Interviewer: What surface does this antibody Fv cover?

Designer: A patch of loops and neighboring helices on a TIGR02647 family protein from Pseudomonadota. The structures and binding effects we discuss are all computed, and none has been checked by experiment.

Interviewer: The target sequence is: MPYTQELIEEMNLLARYDLSNSLAGLKVHHDATQEVLAGIKRLHEKGLISQVDGGYLTGLGRDAAEHAQVLLTILNPTA

The starting Fv is: VH: EVTLKESGPALVKPTQTLTLTCTFSGFSMSTGGGIVGWIRQPPGKALEWLANIYYTDFKVYNPSLKNRLTISKDTSKNQVVLTMTNMDPVDTATYYCARLEGNEFDVWGQGTMVTVSS VL: DIQMTQSPSSLSASVGDRVTITCLASEDIGIYLAWYQQKPGKAPKLLIYAVDNLESGVPSRFSGSGSGTDYTLTISSLQPEDFATYYCQQDFHSVITFGGGTKVEIK

This is the structural model for those sequences.
Amino acid sequence: MPYTQELIEEMNLLARYDLSNSLAGLKVHHDATQEVLAGIKRLHEKGLISQVDGGYLTGLGRDAAEHAQVLLTILNPTA
Amino acid sequence: EVTLKESGPALVKPTQTLTLTCTFSGFSMSTGGGIVGWIRQPPGKALEWLANIYYTDFKVYNPSLKNRLTISKDTSKNQVVLTMTNMDPVDTATYYCARLEGNEFDVWGQGTMVTVSS
Amino acid sequence: DIQMTQSPSSLSASVGDRVTITCLASEDIGIYLAWYQQKPGKAPKLLIYAVDNLESGVPSRFSGSGSGTDYTLTISSLQPEDFATYYCQQDFHSVITFGGGTKVEIK
Repeated sequence: MPYTQELIEEMNLLARYDLSNSLAGLKVHHDATQEVLAGIKRLHEKGLISQVDGGYLTGLGRDAAEHAQVLLTILNPTA
Repeated sequence: EVTLKESGPALVKPTQTLTLTCTFSGFSMSTGGGIVGWIRQPPGKALEWLANIYYTDFKVYNPSLKNRLTISKDTSKNQVVLTMTNMDPVDTATYYCARLEGNEFDVWGQGTMVTVSS
Repeated sequence: DIQMTQSPSSLSASVGDRVTITCLASEDIGIYLAWYQQKPGKAPKLLIYAVDNLESGVPSRFSGSGSGTDYTLTISSLQPEDFATYYCQQDFHSVITFGGGTKVEIK
């Protein structure tokens, strides 16, 4: 299985970003689930987002989010 | 305090391979998410980005130089290494390593001047 | 590749002058623009990130603005220590490009 639960959580978080509006960041509240809090922290450690609790996508973060969103569009034929 | 320092030869002959080492301190590339990039500047000319390496070992290269560049890290030594093949006099420049924080290079090394000539 | 065109390439100014430097991107780069200052013989220093956020320790006379493809660095009242070369940088994707630089010289 190439998709671990941790990777799925990270991809779901990347999918929440609005790629059409770079001003629209993301903020994860401290009362979110432990899985979400750990996932957002891992995205920051990987250099994909600007702050440990969200912020804006980095350049690499935009590349990753674009690939994830394109993939989801292809896989979800009725979206 | 975050610091980075470039080391390598000051003089390289045309066609030779340049190897530069960036030794850094004050941050980690093993568990802390550190990112290091290389930028060069020919005398009197603009900055040119070369490559980044992420703590995950993911690498990004300047597309115009991709076939000549290799970037790697040794996290146990706090080092990043850049290799550039087939050097030419136009590659004469000051070479910098820098930490990428978020979207920007927030701490730079002092730079090392590399001259490519016979 | 996203190209950054910076203007002017050089300018002469006096202490106290208002200085404006322009950076044009070849496509919409949104907030993904930074400005660097470089003094002769020194490494560049980050001034502004995400268009208009001052890096810690940067004097308030520096400001950034712009959106889309057009971006501006402004120094409201030029000081002796501000004579340097200034570069814009985009990082809209993982590939980074710099502007050609603007040299600010003493008149």

With residues numbered sequentially along each chain, what touches what?

Designer: In CDR-H2, heavy-chain Tyr54 and Phe58 lie against target Leu60, while heavy-chain Tyr55 and Thr56 meet target Lys46. CDR-H3 reaches target Thr58 and Gly59. CDR-L1 covers the target loops around Ser22 and Tyr56, and CDR-L3 faces the target helix carrying Leu60, Arg62 and Asp63.

Interviewer: What does light-chain Ser94→Gly do in CDR-L3?

Designer: Predicted affinity falls. Serine rests against target Leu60 and hydrogen-bonds to target Asp63 through side chain and backbone. Glycine only grazes the helix, and the backbone bonds from light-chain Ile31 to target Ser22 and light-chain Phe92 to target Arg62 also go. The hydroxyl probably helps anchor the loop to the carboxylate.

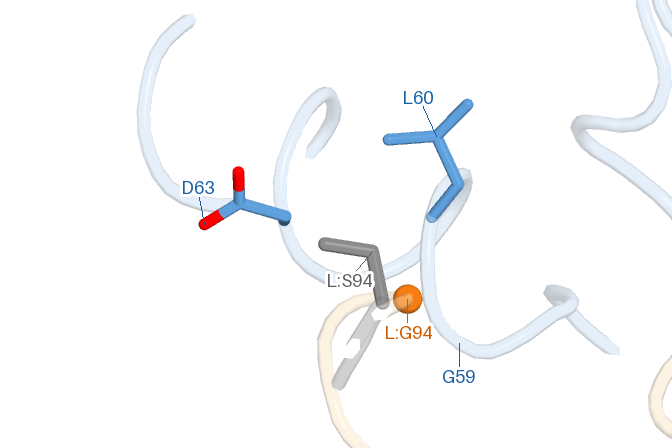
Light-chain Ser94→Gly beside target Gly59, Leu60 and Asp63, with the old side chain gray, the new orange and the target blue. Only one of the repeated predictions is pictured each time, with dashes for its possible hydrogen bonds; some don't hold up in repeat predictions, and the text doesn't count them.

Interviewer: And light-chain Ile31→Arg/Ser94→Thr?

Designer: That variant is expected to be a much weaker binder. In CDR-L1, isoleucine contacts target Ser22, Leu23 and Tyr56, whereas arginine keeps only Leu23. Threonine retains the side-chain bond to target Asp63 but loses the backbone one. Either edit could be responsible.

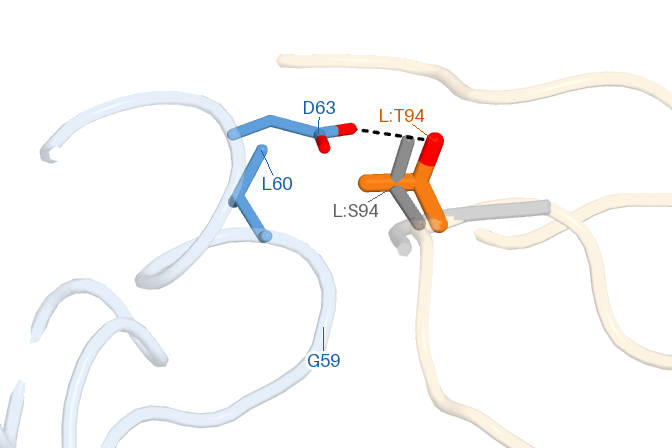
Light-chain Ser94→Thr with target Gly59, Leu60 and Asp63.

Interviewer: What about heavy-chain Tyr55→Arg/Gly102→Asn?

Designer: The pair is predicted to be beneficial and becomes the baseline. Arginine gives up most of tyrosine's contact with target Glu45 and Lys46. In CDR-H3, where glycine only brushes target Thr58, asparagine reaches target Ser50 and makes a backbone hydrogen bond to target Tyr56. Light-chain His93 also switches its hydrogen bond from target Asp63 to Glu66. Fuller coverage of the target loop may help, though neither edit is isolated.

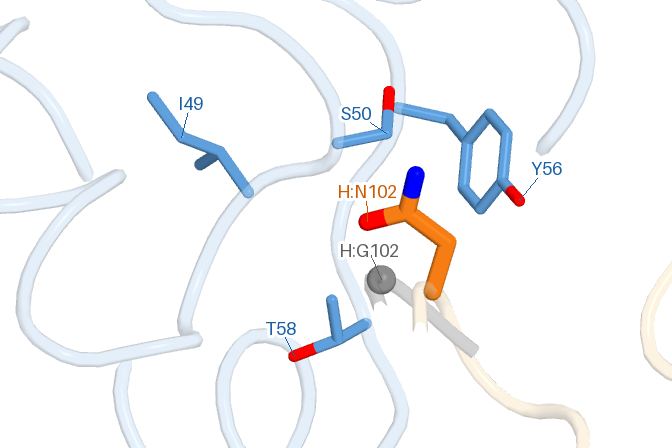
Heavy-chain Gly102→Asn with target Ile49, Ser50, Tyr56 and Thr58.

Interviewer: How does light-chain His93→Lys fare?

Designer: It is predicted to be deleterious. Histidine lies against target Asp63 and Glu66. Lysine keeps the Asp63 contact and forms a salt bridge with Glu66, but light-chain Phe92 loses its backbone bond to target Arg62. A flexible charged chain may be a poor replacement for the ring's fit.

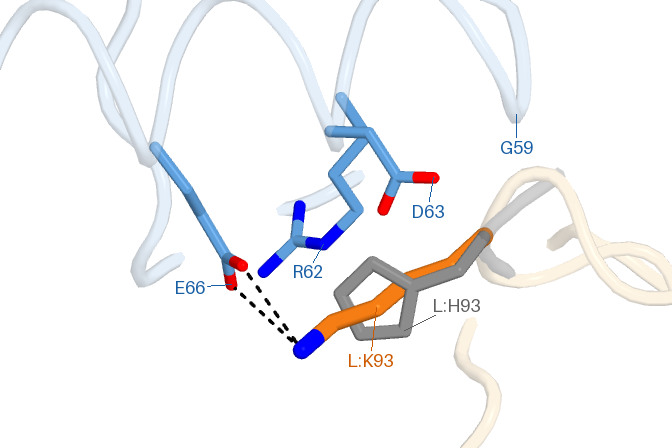
Light-chain His93→Lys with target Arg62, Asp63 and Glu66.

Interviewer: And light-chain Ile31→Val/Ser94→Gly?

Designer: Predicted affinity falls below the baseline. The shorter valine loses target Tyr56 and the backbone bond to target Ser22. Glycine loses serine's bonds to target Asp63, along with a backbone bond to target Gly59 present in this baseline. Since glycine alone is unfavorable earlier, valine's share is unclear.

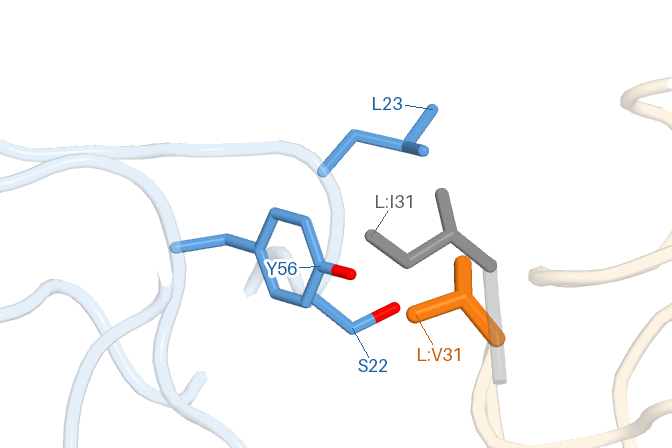
Light-chain Ile31→Val with target Ser22, Leu23 and Tyr56.

Interviewer: What happens with light-chain Ser94→Asn?

Designer: Predicted affinity falls sharply. The variant has no reliable bound arrangement, so its contacts are unknown. Asparagine can hydrogen-bond, but may be too long to fit where serine meets target Gly59, Leu60 and Asp63.

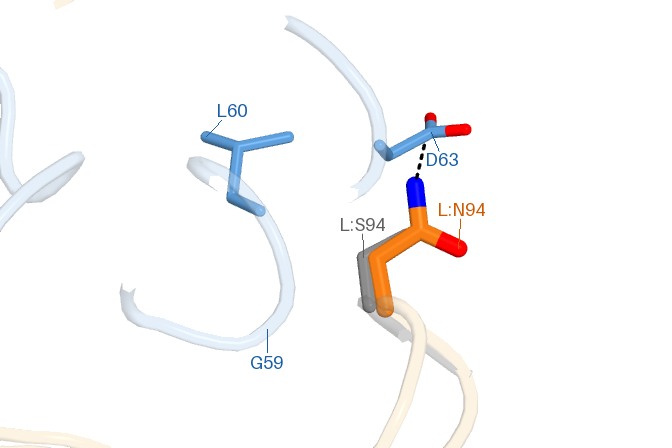
Light-chain Ser94→Asn with target Gly59, Leu60 and Asp63.

Interviewer: What about light-chain Phe92→Val?

Designer: A weaker binder is expected. Valine still touches target Arg62, but without phenylalanine's backbone bond, and light-chain His93 shifts its bond from target Glu66 back to Asp63. An aromatic face may support the arginine better than a small branched group.

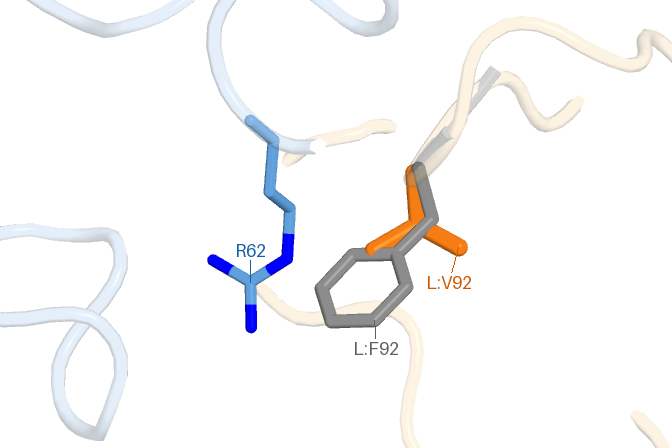
Light-chain Phe92→Val with target Arg62.

Interviewer: And light-chain Ser94→Leu?

Designer: It is predicted to be strongly deleterious, and the Fv cannot be placed with confidence. Leucine has no hydroxyl for target Asp63 and probably crowds the helix.

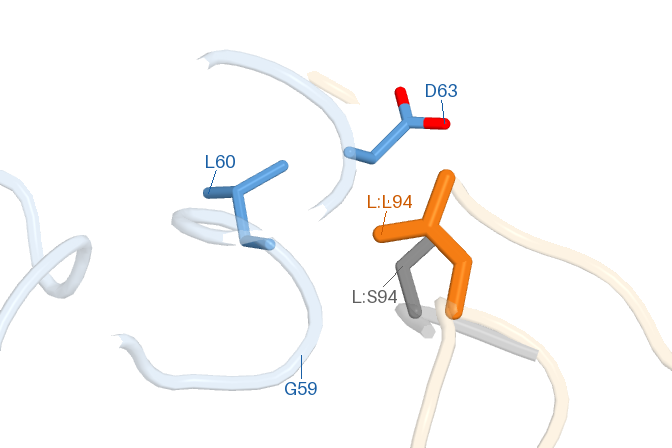
Light-chain Ser94→Leu with target Gly59, Leu60 and Asp63.

Interviewer: What does heavy-chain Tyr54→Gln do?

Designer: Predicted affinity falls a long way. Glutamine keeps contact with target Leu60 and even adds a hydrogen bond to the backbone of target Lys46, while heavy-chain Asn102 loses its bond to target Tyr56. These contacts hardly explain so large a drop, though a broad ring may cover the nonpolar leucine better than an amide.

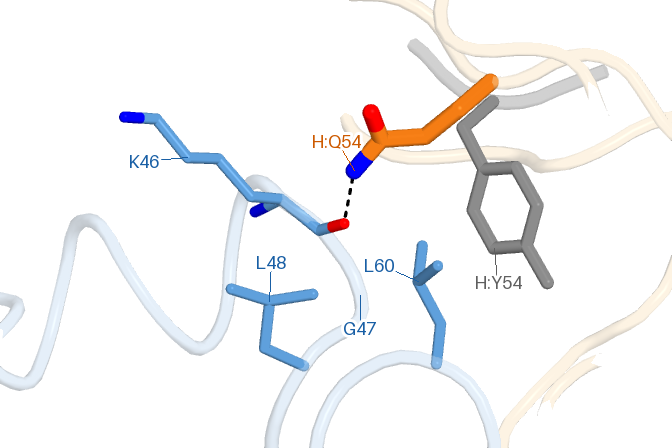
Heavy-chain Tyr54→Gln with target Lys46, Gly47, Leu48 and Leu60.

Interviewer: And heavy-chain Tyr54→Phe/light-chain Tyr32→Val?

Designer: This is expected to be a far weaker binder, with no dependable model of the complex. In the baseline, light-chain Tyr32 spans target Ser22, Tyr56, Leu57 and Arg62, bonding to the Leu57 backbone. Valine probably cannot match that reach, but the hydroxyl removed from heavy-chain Tyr54 may also matter.

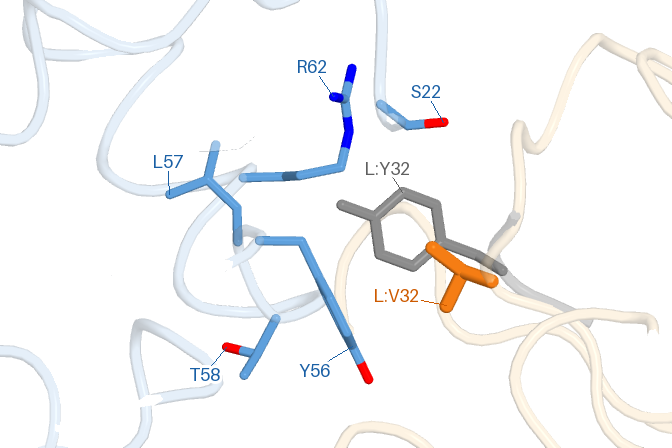
Light-chain Tyr32→Val, overlaid on the baseline pose, with target Ser22, Tyr56, Leu57 and Arg62.

Interviewer: How about light-chain Ser94→Phe?

Designer: Predicted affinity falls steeply, and no credible bound position emerges. A large nonpolar ring seems ill suited to the spot where serine bonds to target Gly59 and Asp63.

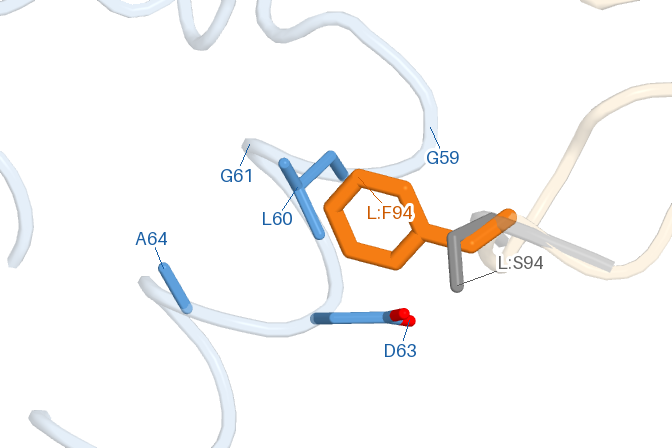
Light-chain Ser94→Phe, overlaid on the baseline pose, with target Gly59, Leu60 and Asp63.

Interviewer: What comes of heavy-chain Val60→Lys/Asn102→Gly?

Designer: Together they are predicted to be deleterious. Valine in CDR-H2 has no consistent target contact, whereas lysine forms a salt bridge with target Asp63. However, light-chain His93 no longer lies against Asp63, and light-chain Ser94 loses its backbone bond to it. Glycine also surrenders target Ser50 and Tyr56. Competition for the aspartate, thinner loop coverage or both could be the cause.

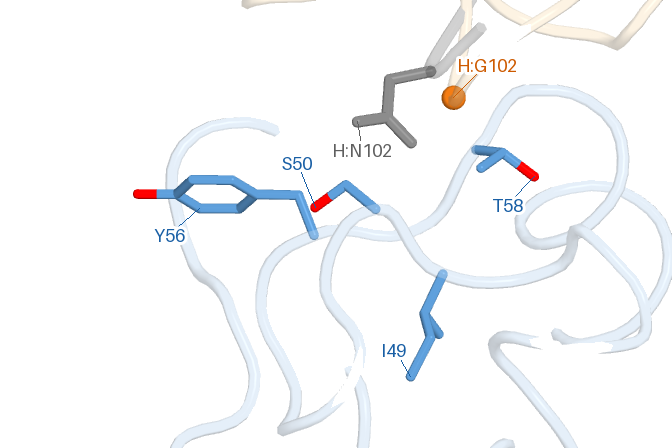
Heavy-chain Asn102→Gly with target Ile49, Ser50, Tyr56 and Thr58.

Interviewer: And light-chain His93→Ser/Ser94→Met?

Designer: A much weaker binder is expected, and its placement is too uncertain to read contacts from. The edits replace the side chains that bond to target Glu66 and Asp63, plausibly loosening CDR-L3 from the helix, but their effects cannot be separated.

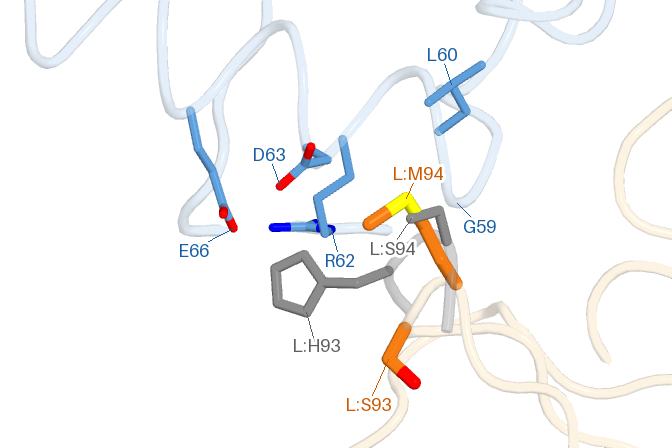
Light-chain His93→Ser/Ser94→Met with target Leu60, Arg62, Asp63 and Glu66.

Interviewer: What does light-chain Asp91→His do?

Designer: Predicted affinity falls. Either residue at this CDR-L3 position only skims target Gly59. Heavy-chain Asn102 loses its bond to target Tyr56, but the local contacts offer no explanation.

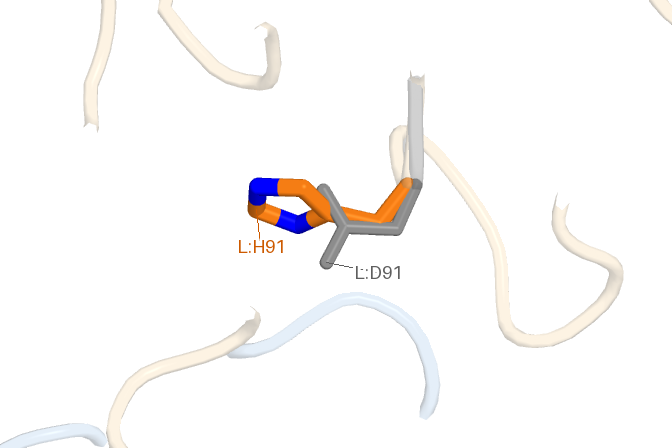
A close-up of light-chain Asp91→His.

Interviewer: And heavy-chain Tyr54→Ile?

Designer: The edit is predicted to be deleterious. Isoleucine still meets target Leu60, but light-chain His93 leaves target Glu66 and bonds to Asp63 instead. Nonpolar character alone seems insufficient, so tyrosine's shape may matter.

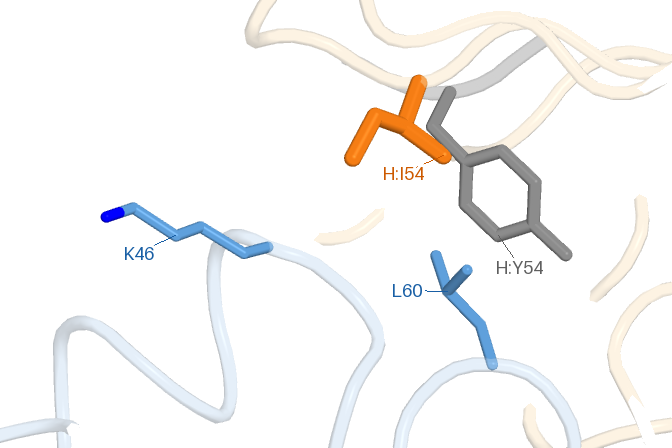
Heavy-chain Tyr54→Ile with target Lys46 and Leu60.

Interviewer: How does light-chain Ile31→Leu/Asp91→Glu fare?

Designer: It is predicted to be neutral, so the baseline stays. Leucine keeps target Leu23 and Tyr56 but loses Ser22, the longer glutamate settles against target Gly59, and heavy-chain Asn102 loses its bond to target Tyr56. Both edits preserve side-chain character, so they may each be tolerated or may offset one another.

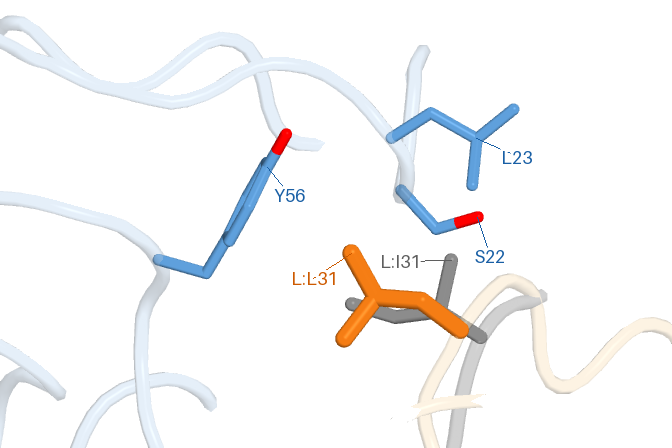
Light-chain Ile31→Leu with target Ser22, Leu23 and Tyr56.

Interviewer: What about heavy-chain Asn103→Thr?

Designer: Predicted affinity rises, and this variant becomes the baseline. Threonine in CDR-H3 stays against target Thr58 but lacks asparagine's hydrogen bond to the target Gly59 backbone. Heavy-chain Asn102 gains contact with Thr58 and loses its bond to target Tyr56, which light-chain Tyr32 also leaves. A snugger fit around Thr58 may outweigh those losses, though the contacts do not settle it.

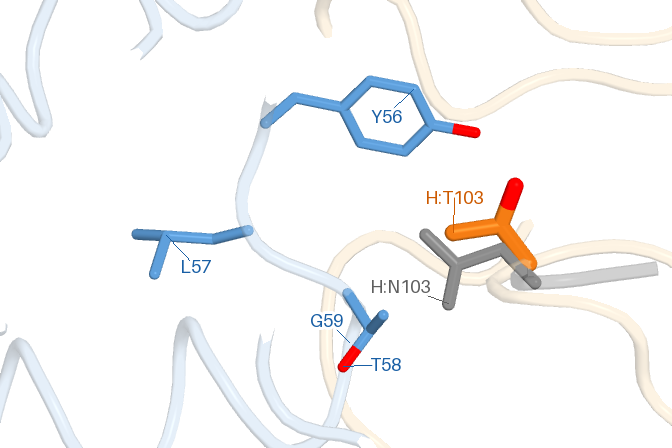
Heavy-chain Asn103→Thr with target Tyr56, Leu57, Thr58 and Gly59.

Interviewer: And light-chain Asp91→Arg?

Designer: It is predicted to be strongly deleterious, with no trustworthy bound structure. Aspartate scarcely reaches target Gly59, so lost contact is an unlikely cause. With histidine unfavorable and glutamate tolerated in a pair, this position may prefer an acid or lack room for bulk.

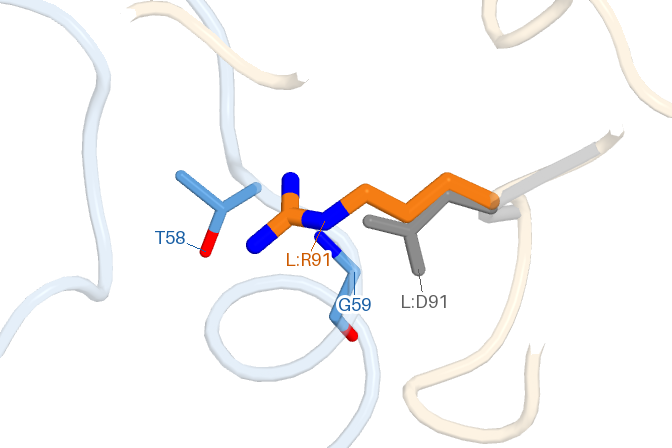
Light-chain Asp91→Arg, overlaid on the baseline pose, with target Thr58 and Gly59.

Interviewer: Which design comes out best overall?

Designer: The one carrying heavy-chain Tyr55→Arg/Gly102→Asn/Asn103→Thr, with the light chain unchanged. It is expected to be a stronger binder than the start, and its interface is modeled with moderate confidence.

Its sequence is: VH: EVTLKESGPALVKPTQTLTLTCTFSGFSMSTGGGIVGWIRQPPGKALEWLANIYRTDFKVYNPSLKNRLTISKDTSKNQVVLTMTNMDPVDTATYYCARLENTEFDVWGQGTMVTVSS VL: DIQMTQSPSSLSASVGDRVTITCLASEDIGIYLAWYQQKPGKAPKLLIYAVDNLESGVPSRFSGSGSGTDYTLTISSLQPEDFATYYCQQDFHSVITFGGGTKVEIK

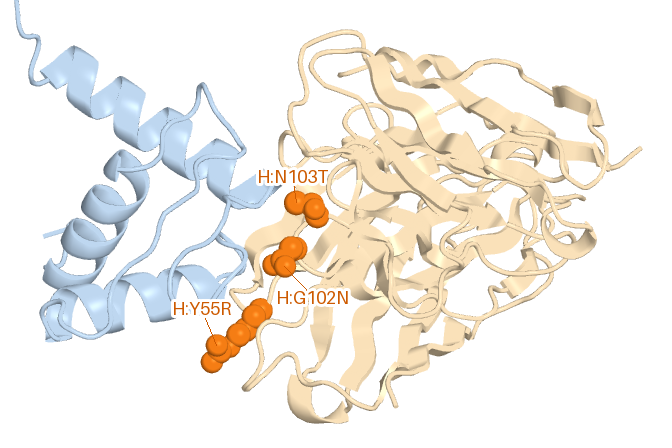
The whole final complex, with the target pale blue, the binder pale orange and the side chains that differ from the start as orange spheres.

Interviewer: So what does this target want from a binder?

Designer: Along the target helix, the predictions favor a small hydroxyl at light-chain Ser94 for target Asp63, light-chain His93 for target Glu66, and aromatic rings at light-chain Phe92 and heavy-chain Tyr54 for target Arg62 and Leu60. Over the target loops, they favor an aliphatic residue such as light-chain Ile31, the reach of light-chain Tyr32, and compact polar side chains at heavy-chain Asn102 and Thr103, although only Thr103 among those is examined alone.

They disfavor replacing light-chain Ser94, especially with anything larger, putting histidine or arginine at light-chain Asp91, and trading away the rings that face the helix. An added salt bridge or hydrogen bond does not guarantee higher predicted affinity, so each is best weighed against what the rest of the interface loses.